Student: How does a small protein grip a site made largely of loops, where aromatic rings sit among acidic side chains and polar backbone groups?

Tutor: It has to cover the rings while giving partners to the polar groups it takes away from water. That is the problem for an 82-residue minibinder against this target, a bacterial thioredoxin domain-containing protein. All the structures and binding effects we discuss are computed rather than measured.

Student: The target sequence is: MKNKIIIGSTLLLLLSGCGGGPYKEFAQCLTDANVVMYGTDWCSHCADQKAMFGEDFDYINYVNCDFNADECSAAGVYGYPTWTIDGELLGAGVQTFQTLGKAASCTVPTVVFGQ

The starting binder is: GEEREEAIRRFRELVEEAKRLAREEARRRGLEELLERIDREGEEFARRIMSPGIEFIPPEDFDRAARYLAKRLLEIIEEAAQ

Take I49H. The binder's I49, in helix 2, rests against the target's W42. Does this mutation improve binding?

Tutor: No, it is predicted to make binding worse. Histidine keeps the W42 contact, touches target Y80 and hydrogen-bonds to target D66 and Y80. However, binder I54 loses target Y80 and binder Y68 loses target D41, which may outweigh the gains. The starting binder remains our working design.

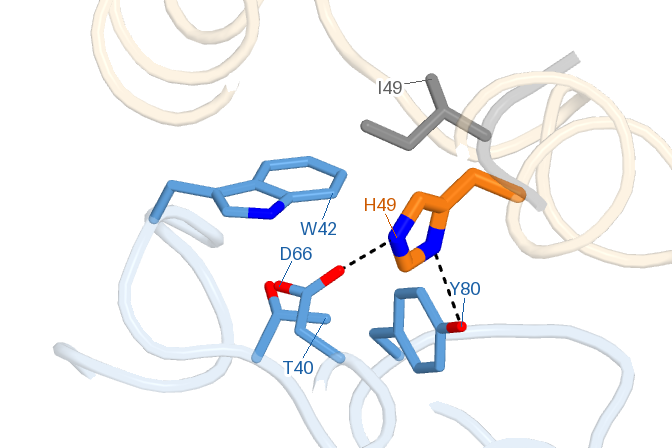
I49H beside target T40, W42, D66 and Y80, with the old side chain gray, the new one orange and target residues blue. Here and below, any dashes link polar atoms that lie close in one sampled model; the text counts only contacts that most of the models share.

Student: Binder D61, in helix 3, touches target W42, C43 and S44, and hydrogen-bonds to both the backbone and side chain of S44. I'm worried D61F might wreck binding. Should I be?

Tutor: Yes, binding is predicted to worsen greatly, and no reliable bound arrangement emerges. Phenylalanine is bulky and cannot make aspartate's hydrogen bonds, so it probably leaves S44 without its polar partner.

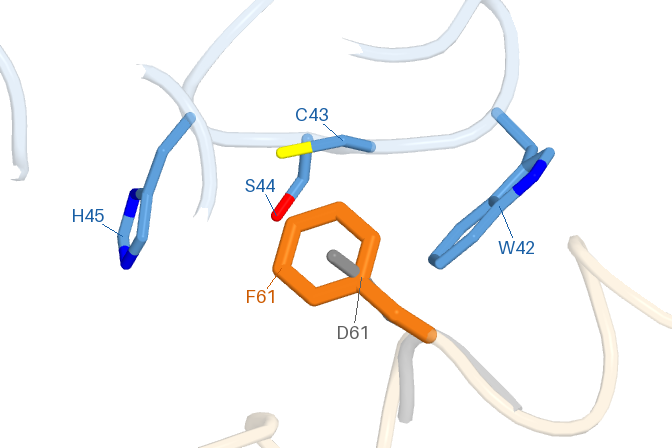
D61F laid onto the earlier design's pose, near target W42, C43, S44 and H45.

Student: Also in helix 3, A65 lies against target W42 and R72 against target F67. True or false: the A65M/R72Y variant binds less tightly than the working design.

Tutor: True, far less tightly by prediction, and its placement on the target is uncertain. Methionine may be too large for the space beside W42, but I cannot separate that from the effect of R72Y.

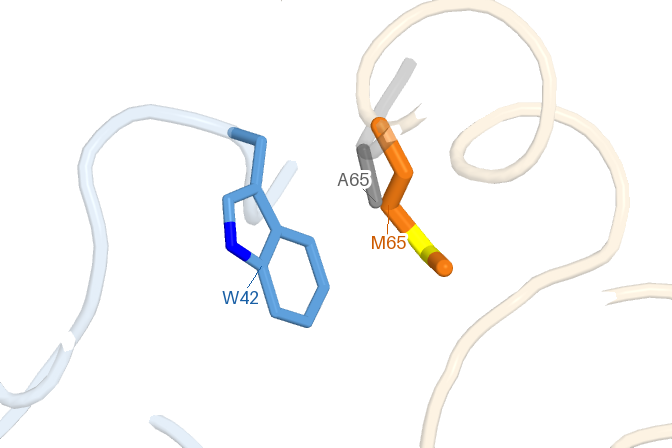
A65M next to target W42.

Student: R48 in helix 2 forms a salt bridge with target D66, while I54 in the binder's loop nestles against target V77, Y78 and Y80. In which direction does R48Q/I54V push binding?

Tutor: Steeply downward in the prediction, with no dependable pose. Glutamine removes the charge and valine shortens a hydrophobic contact. Either or both could be responsible.

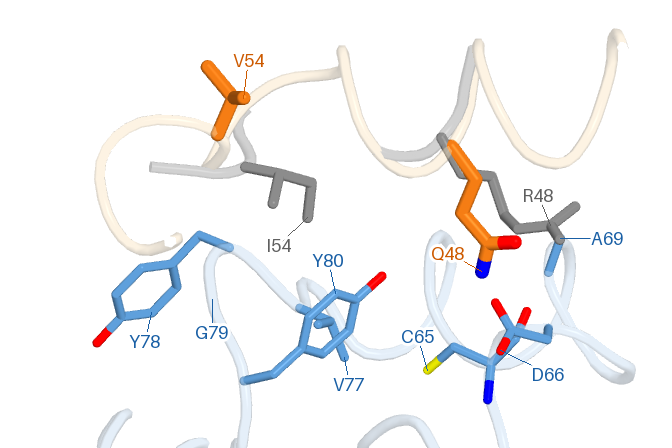
R48Q/I54V laid onto the earlier design's pose, with target residues including D66, V77, Y78 and Y80.

Student: The backbone of binder loop residue E55 hydrogen-bonds to the backbone of target Y78. Would E55K disrupt binding?

Tutor: No, it is expected to enhance binding, so E55K joins the working design. The backbone bond stays, while binder F56 loses target Y78 and binder Y68 loses target D66. These contacts don't explain the gain. Swapping a negative charge for a positive one may suit a site with acidic residues, although no lysine salt bridge appears.

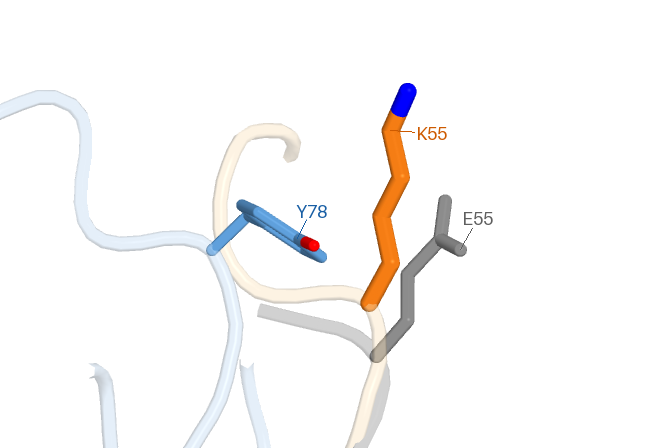
E55K beside target Y78.

Student: Back to binder D61, with its hydrogen bonds to target S44. Does D61M improve binding?

Tutor: No, predicted binding is much worse, and the variant has no convincing docked position. Methionine is more flexible than phenylalanine, yet also fares badly. That suggests the problem is losing the short, hydrogen-bonding carboxylate.

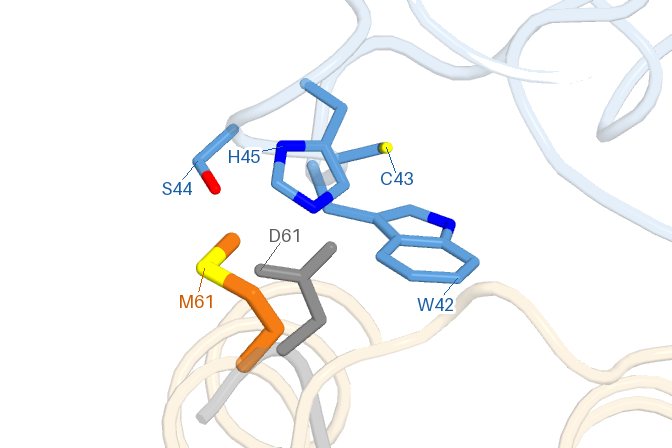
D61M near target W42, C43, S44 and H45.

Student: Our K55 still makes the backbone bond to target Y78. Should I worry that K55Y might spoil binding?

Tutor: Yes, binding is predicted to weaken. Tyrosine only grazes Y78 and the backbone bond disappears. Binder I54 also loses target Y80, though binder R48 gains a salt bridge with target D66. The side chain may influence how the loop sits, even where the backbone makes the bond.

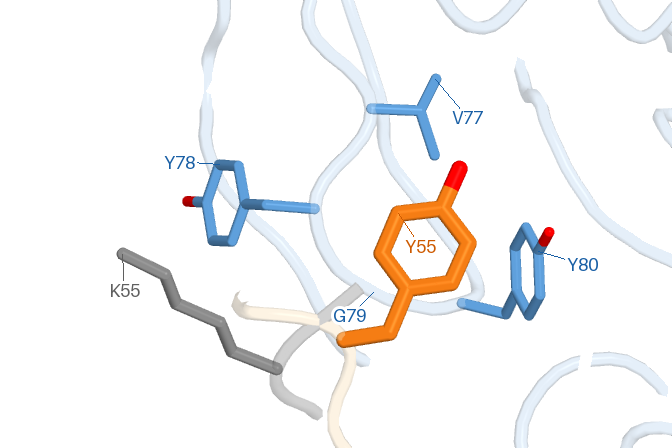
K55Y alongside target V77, Y78, G79 and Y80.

Student: R64 in helix 3 leans on target W42 and S44 and hydrogen-bonds to the W42 backbone. True or false: R64P loosens binding relative to the working design.

Tutor: True, as modelled. Proline loses that bond and scarcely reaches W42, and it may strain the helix too. Binder F45, R48 and Y68 gain contacts with target D66, but apparently these don't compensate.

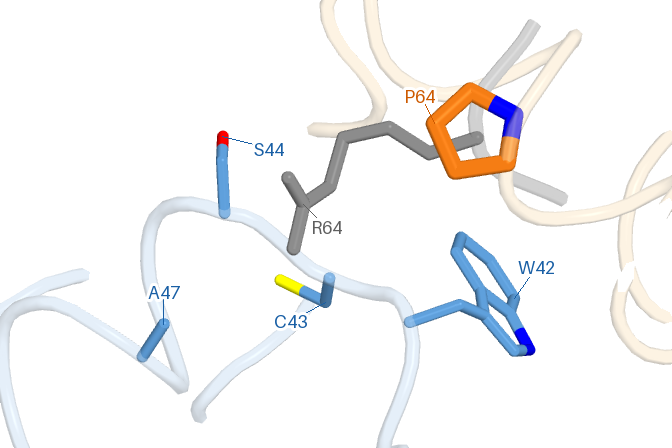
R64P near target W42, C43, S44 and A47.

Student: Binder I49 in helix 2 and I57 in the loop both touch target W42. Which way does I49H/I57W move binding?

Tutor: Upward, according to the prediction, and both mutations join E55K in the working design. Both new rings contact W42, and H49 again touches target Y80 and hydrogen-bonds to target D66 and Y80. Binder R48 gains a salt bridge with D66 and contact with target A69. Meanwhile, binder I54 leaves target Y78 and Y80, and K55 loses its backbone bond.

Since I49H alone ranks below the start, its value seems to depend on context. W57 may complement it or supply the gain itself, but no variant isolates I57W, and K55 is now present too.

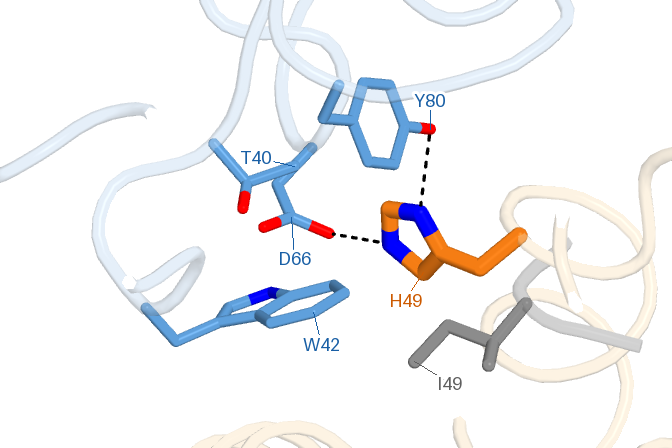
I49H among target T40, W42, D66 and Y80.

Student: So binder R48 now pairs with target D66 and touches A69. Would R48K disrupt binding?

Tutor: Yes, computed binding suffers. Lysine keeps the A69 contact, but trades the salt bridge for a hydrogen bond to the D66 backbone. Positive charge alone seems insufficient; arginine's reach and broad guanidinium group probably fit the carboxylate better.

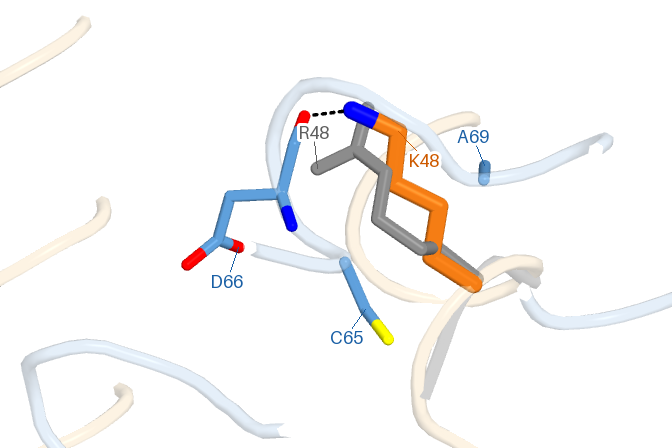
R48K beside target C65, D66 and A69.

Student: Binder A65 still sits against target W42. Does A65E improve binding?

Tutor: No, it is predicted to be far worse, with no trustworthy pose. Glutamate would put bulk and charge against the indole ring. Together with the variant containing A65M, this suggests the position needs to stay small.

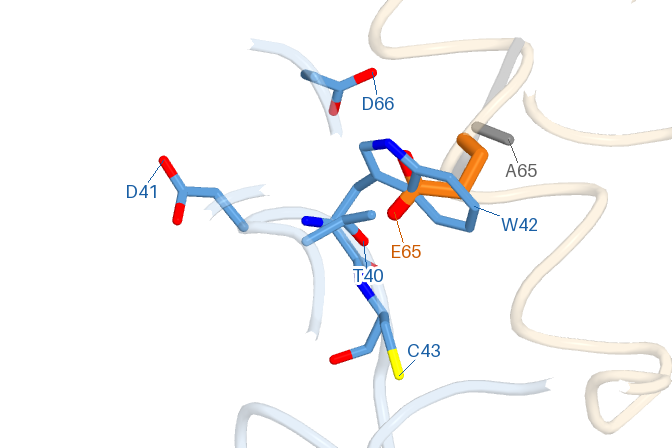
A65E laid onto the earlier design's pose, near target T40, D41, W42, C43 and D66.

Student: In helix 3, R64 bonds to the backbone of target W42, and Y68 now touches target W42 and D66. I'm worried about R64L/Y68V. Should I be?

Tutor: Yes, expect a large loss of binding; the complex cannot be modelled with confidence. Leucine cannot make arginine's side-chain hydrogen bonds, and valine covers much less surface than tyrosine. How the damage divides between them is unknown.

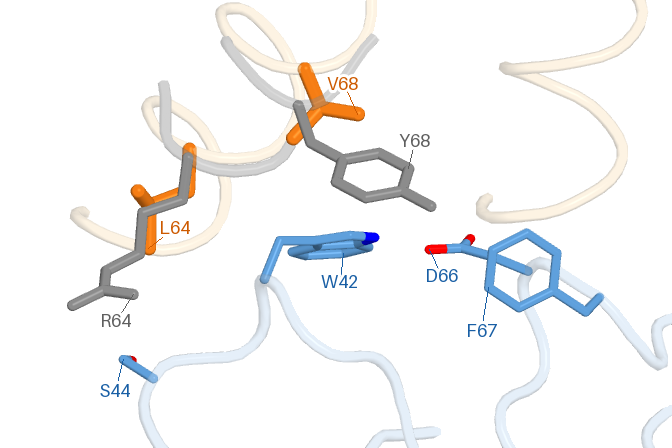
R64L/Y68V with target W42, S44, D66 and F67.

Student: Binder H49 lies against target W42 and Y80 and hydrogen-bonds to D66 and Y80. True or false: H49E binds less tightly than the working design.

Tutor: True, by a wide predicted margin, and the binder's position becomes uncertain. Glutamate removes the ring and would bring a negative charge close to target D66, so repulsion is a plausible cause.

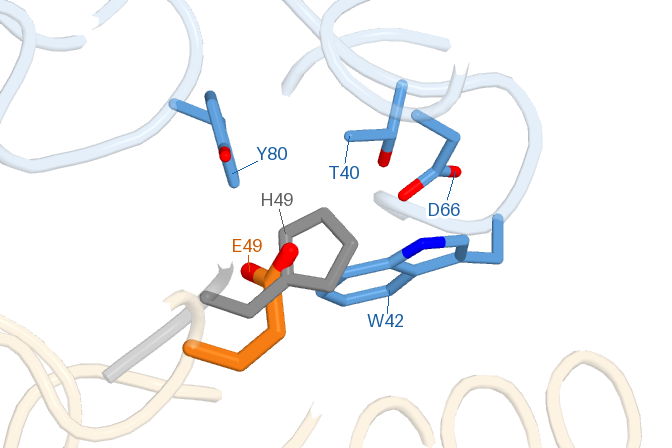
H49E near target T40, W42, D66 and Y80.

Student: What about changing only binder Y68, beside target W42 and D66? In which direction does Y68R push binding?

Tutor: Sharply downward, as computed, with no reliable pose to inspect. Arginine might look like a partner for D66, but the result suggests that tyrosine's ring against W42 matters more than a possible charge pair.

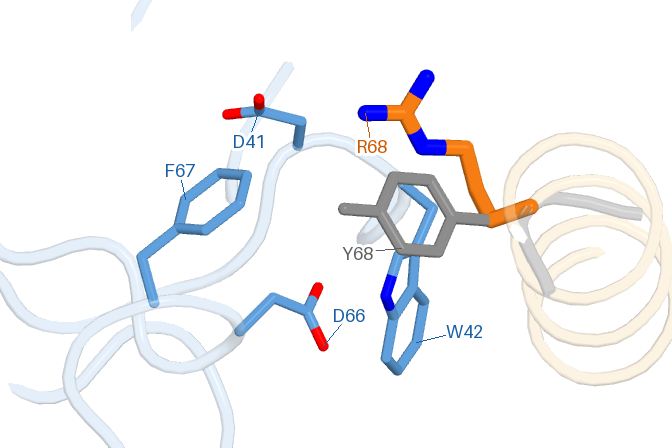
Y68R laid onto the earlier design's pose, beside target D41, W42, D66 and F67.

Student: Binder R48 has its salt bridge to target D66, and P58 in the binder's loop touches target H45. Would R48Y/P58Y disrupt binding?

Tutor: Yes, severely in the prediction. Y48 contacts target C65 and A69 and hydrogen-bonds to target Y80, but the salt bridge is gone. Y58 still touches H45. Binder residues 54 to 56 pick up contacts with target Y78 and G79, while binder S51 loses its hydrogen bond to the Y78 backbone and binder W57 leaves target W42. The losses probably outweigh the gains, though neither mutation can be blamed alone.

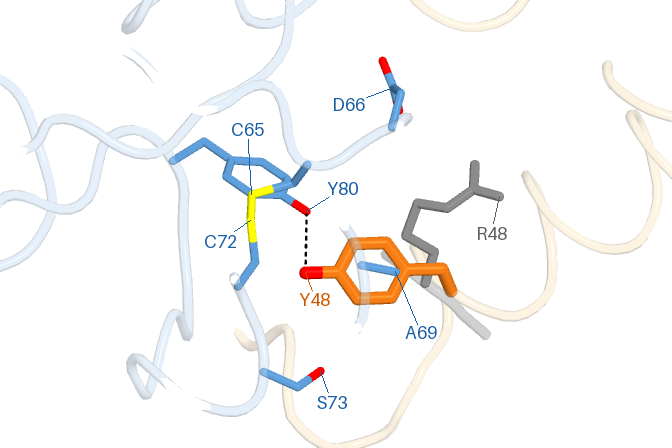
R48Y with target residues including C65, D66, A69 and Y80.

Student: Consider binder Y68 again, against target W42 and D66. Does Y68E improve binding?

Tutor: No, predicted binding is far weaker, and no clear bound arrangement emerges. Glutamate may repel D66, but because arginine also fares badly, losing the aromatic ring is the likelier shared cause.

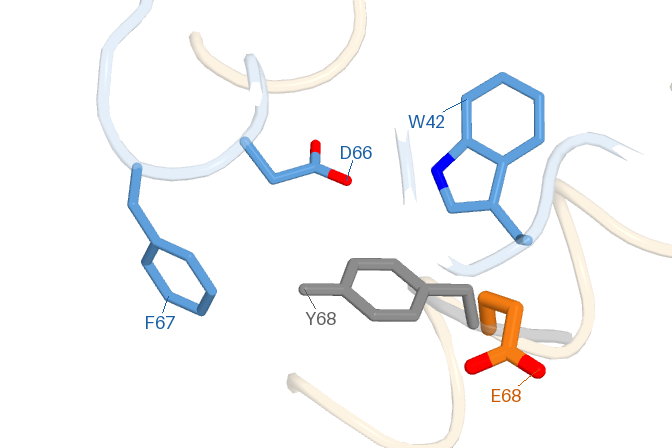
Y68E laid onto the earlier design's pose, near target W42, D66 and F67.

Student: G53 in the binder's loop only brushes target Y78. Should I worry that G53I might wreck binding?

Tutor: No, it is predicted to enhance it, and G53I enters the working design. Isoleucine settles against Y78, probably supplying hydrophobic surface that glycine lacks. Binder R48 loses some packing with target D66 but keeps the salt bridge.

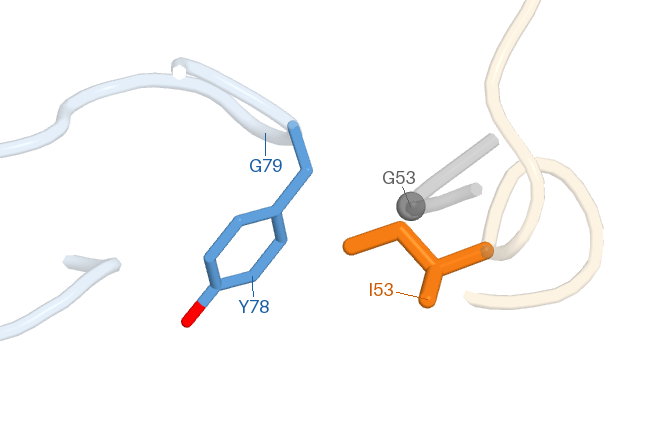
G53I beside target Y78 and G79.

Student: Binder W57 touches target W42, and binder Y68 touches target W42 and D66. True or false: W57L/Y68W binds less tightly than the working design.

Tutor: True, its predicted binding is weaker. L57 still meets W42, and W68 keeps tyrosine's partners while adding target F67. Binder F45 and R48 gain packing against D66. However, binder S51 loses its bond to target Y78, and binder E60 loses target S44. Redistributing bulk around W42 may shift the binder, but the mutations' separate effects are unknown.

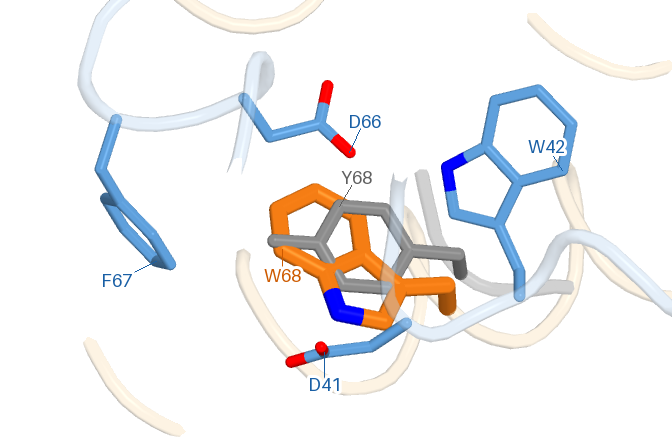
Y68W near target D41, W42, D66 and F67.

Student: Which design comes out best overall?

Tutor: The one carrying I49H/G53I/E55K/I57W. It is predicted to bind far better than the start, and its interface is modelled with confidence.

Its sequence is: GEEREEAIRRFRELVEEAKRLAREEARRRGLEELLERIDREGEEFARRHMSPIIKFWPPEDFDRAARYLAKRLLEIIEEAAQ

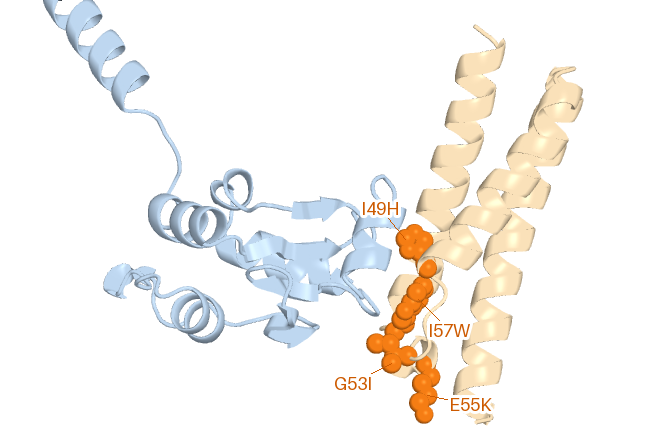
The whole final complex, with the target pale blue, the binder pale orange and the side chains that differ from the start as orange spheres.

Student: So what does this target want from a binder?

Tutor: The predictions favor surrounding target W42, here with binder F45, H49, W57, R64, A65 and Y68. They point to a small residue at 65, an aromatic ring at 68, and histidine at 49 in combination with tryptophan at 57.

Around that core, they favor well-matched polar partners: binder D61 for target S44, binder R64 for the target W42 backbone, and binder R48 and H49 for target D66. In the binder's loop, S51 bonds to the backbone of target Y78 and hydrophobic I53 lies against that residue. Lysine is preferred at 55, for reasons the contacts leave open.

On the binder, they argue against hydrophobic replacements for D61, glutamate at 49 or 65, either charge at 68, proline at 64, and even lysine for R48. New contacts are best judged alongside those that disappear elsewhere in the interface.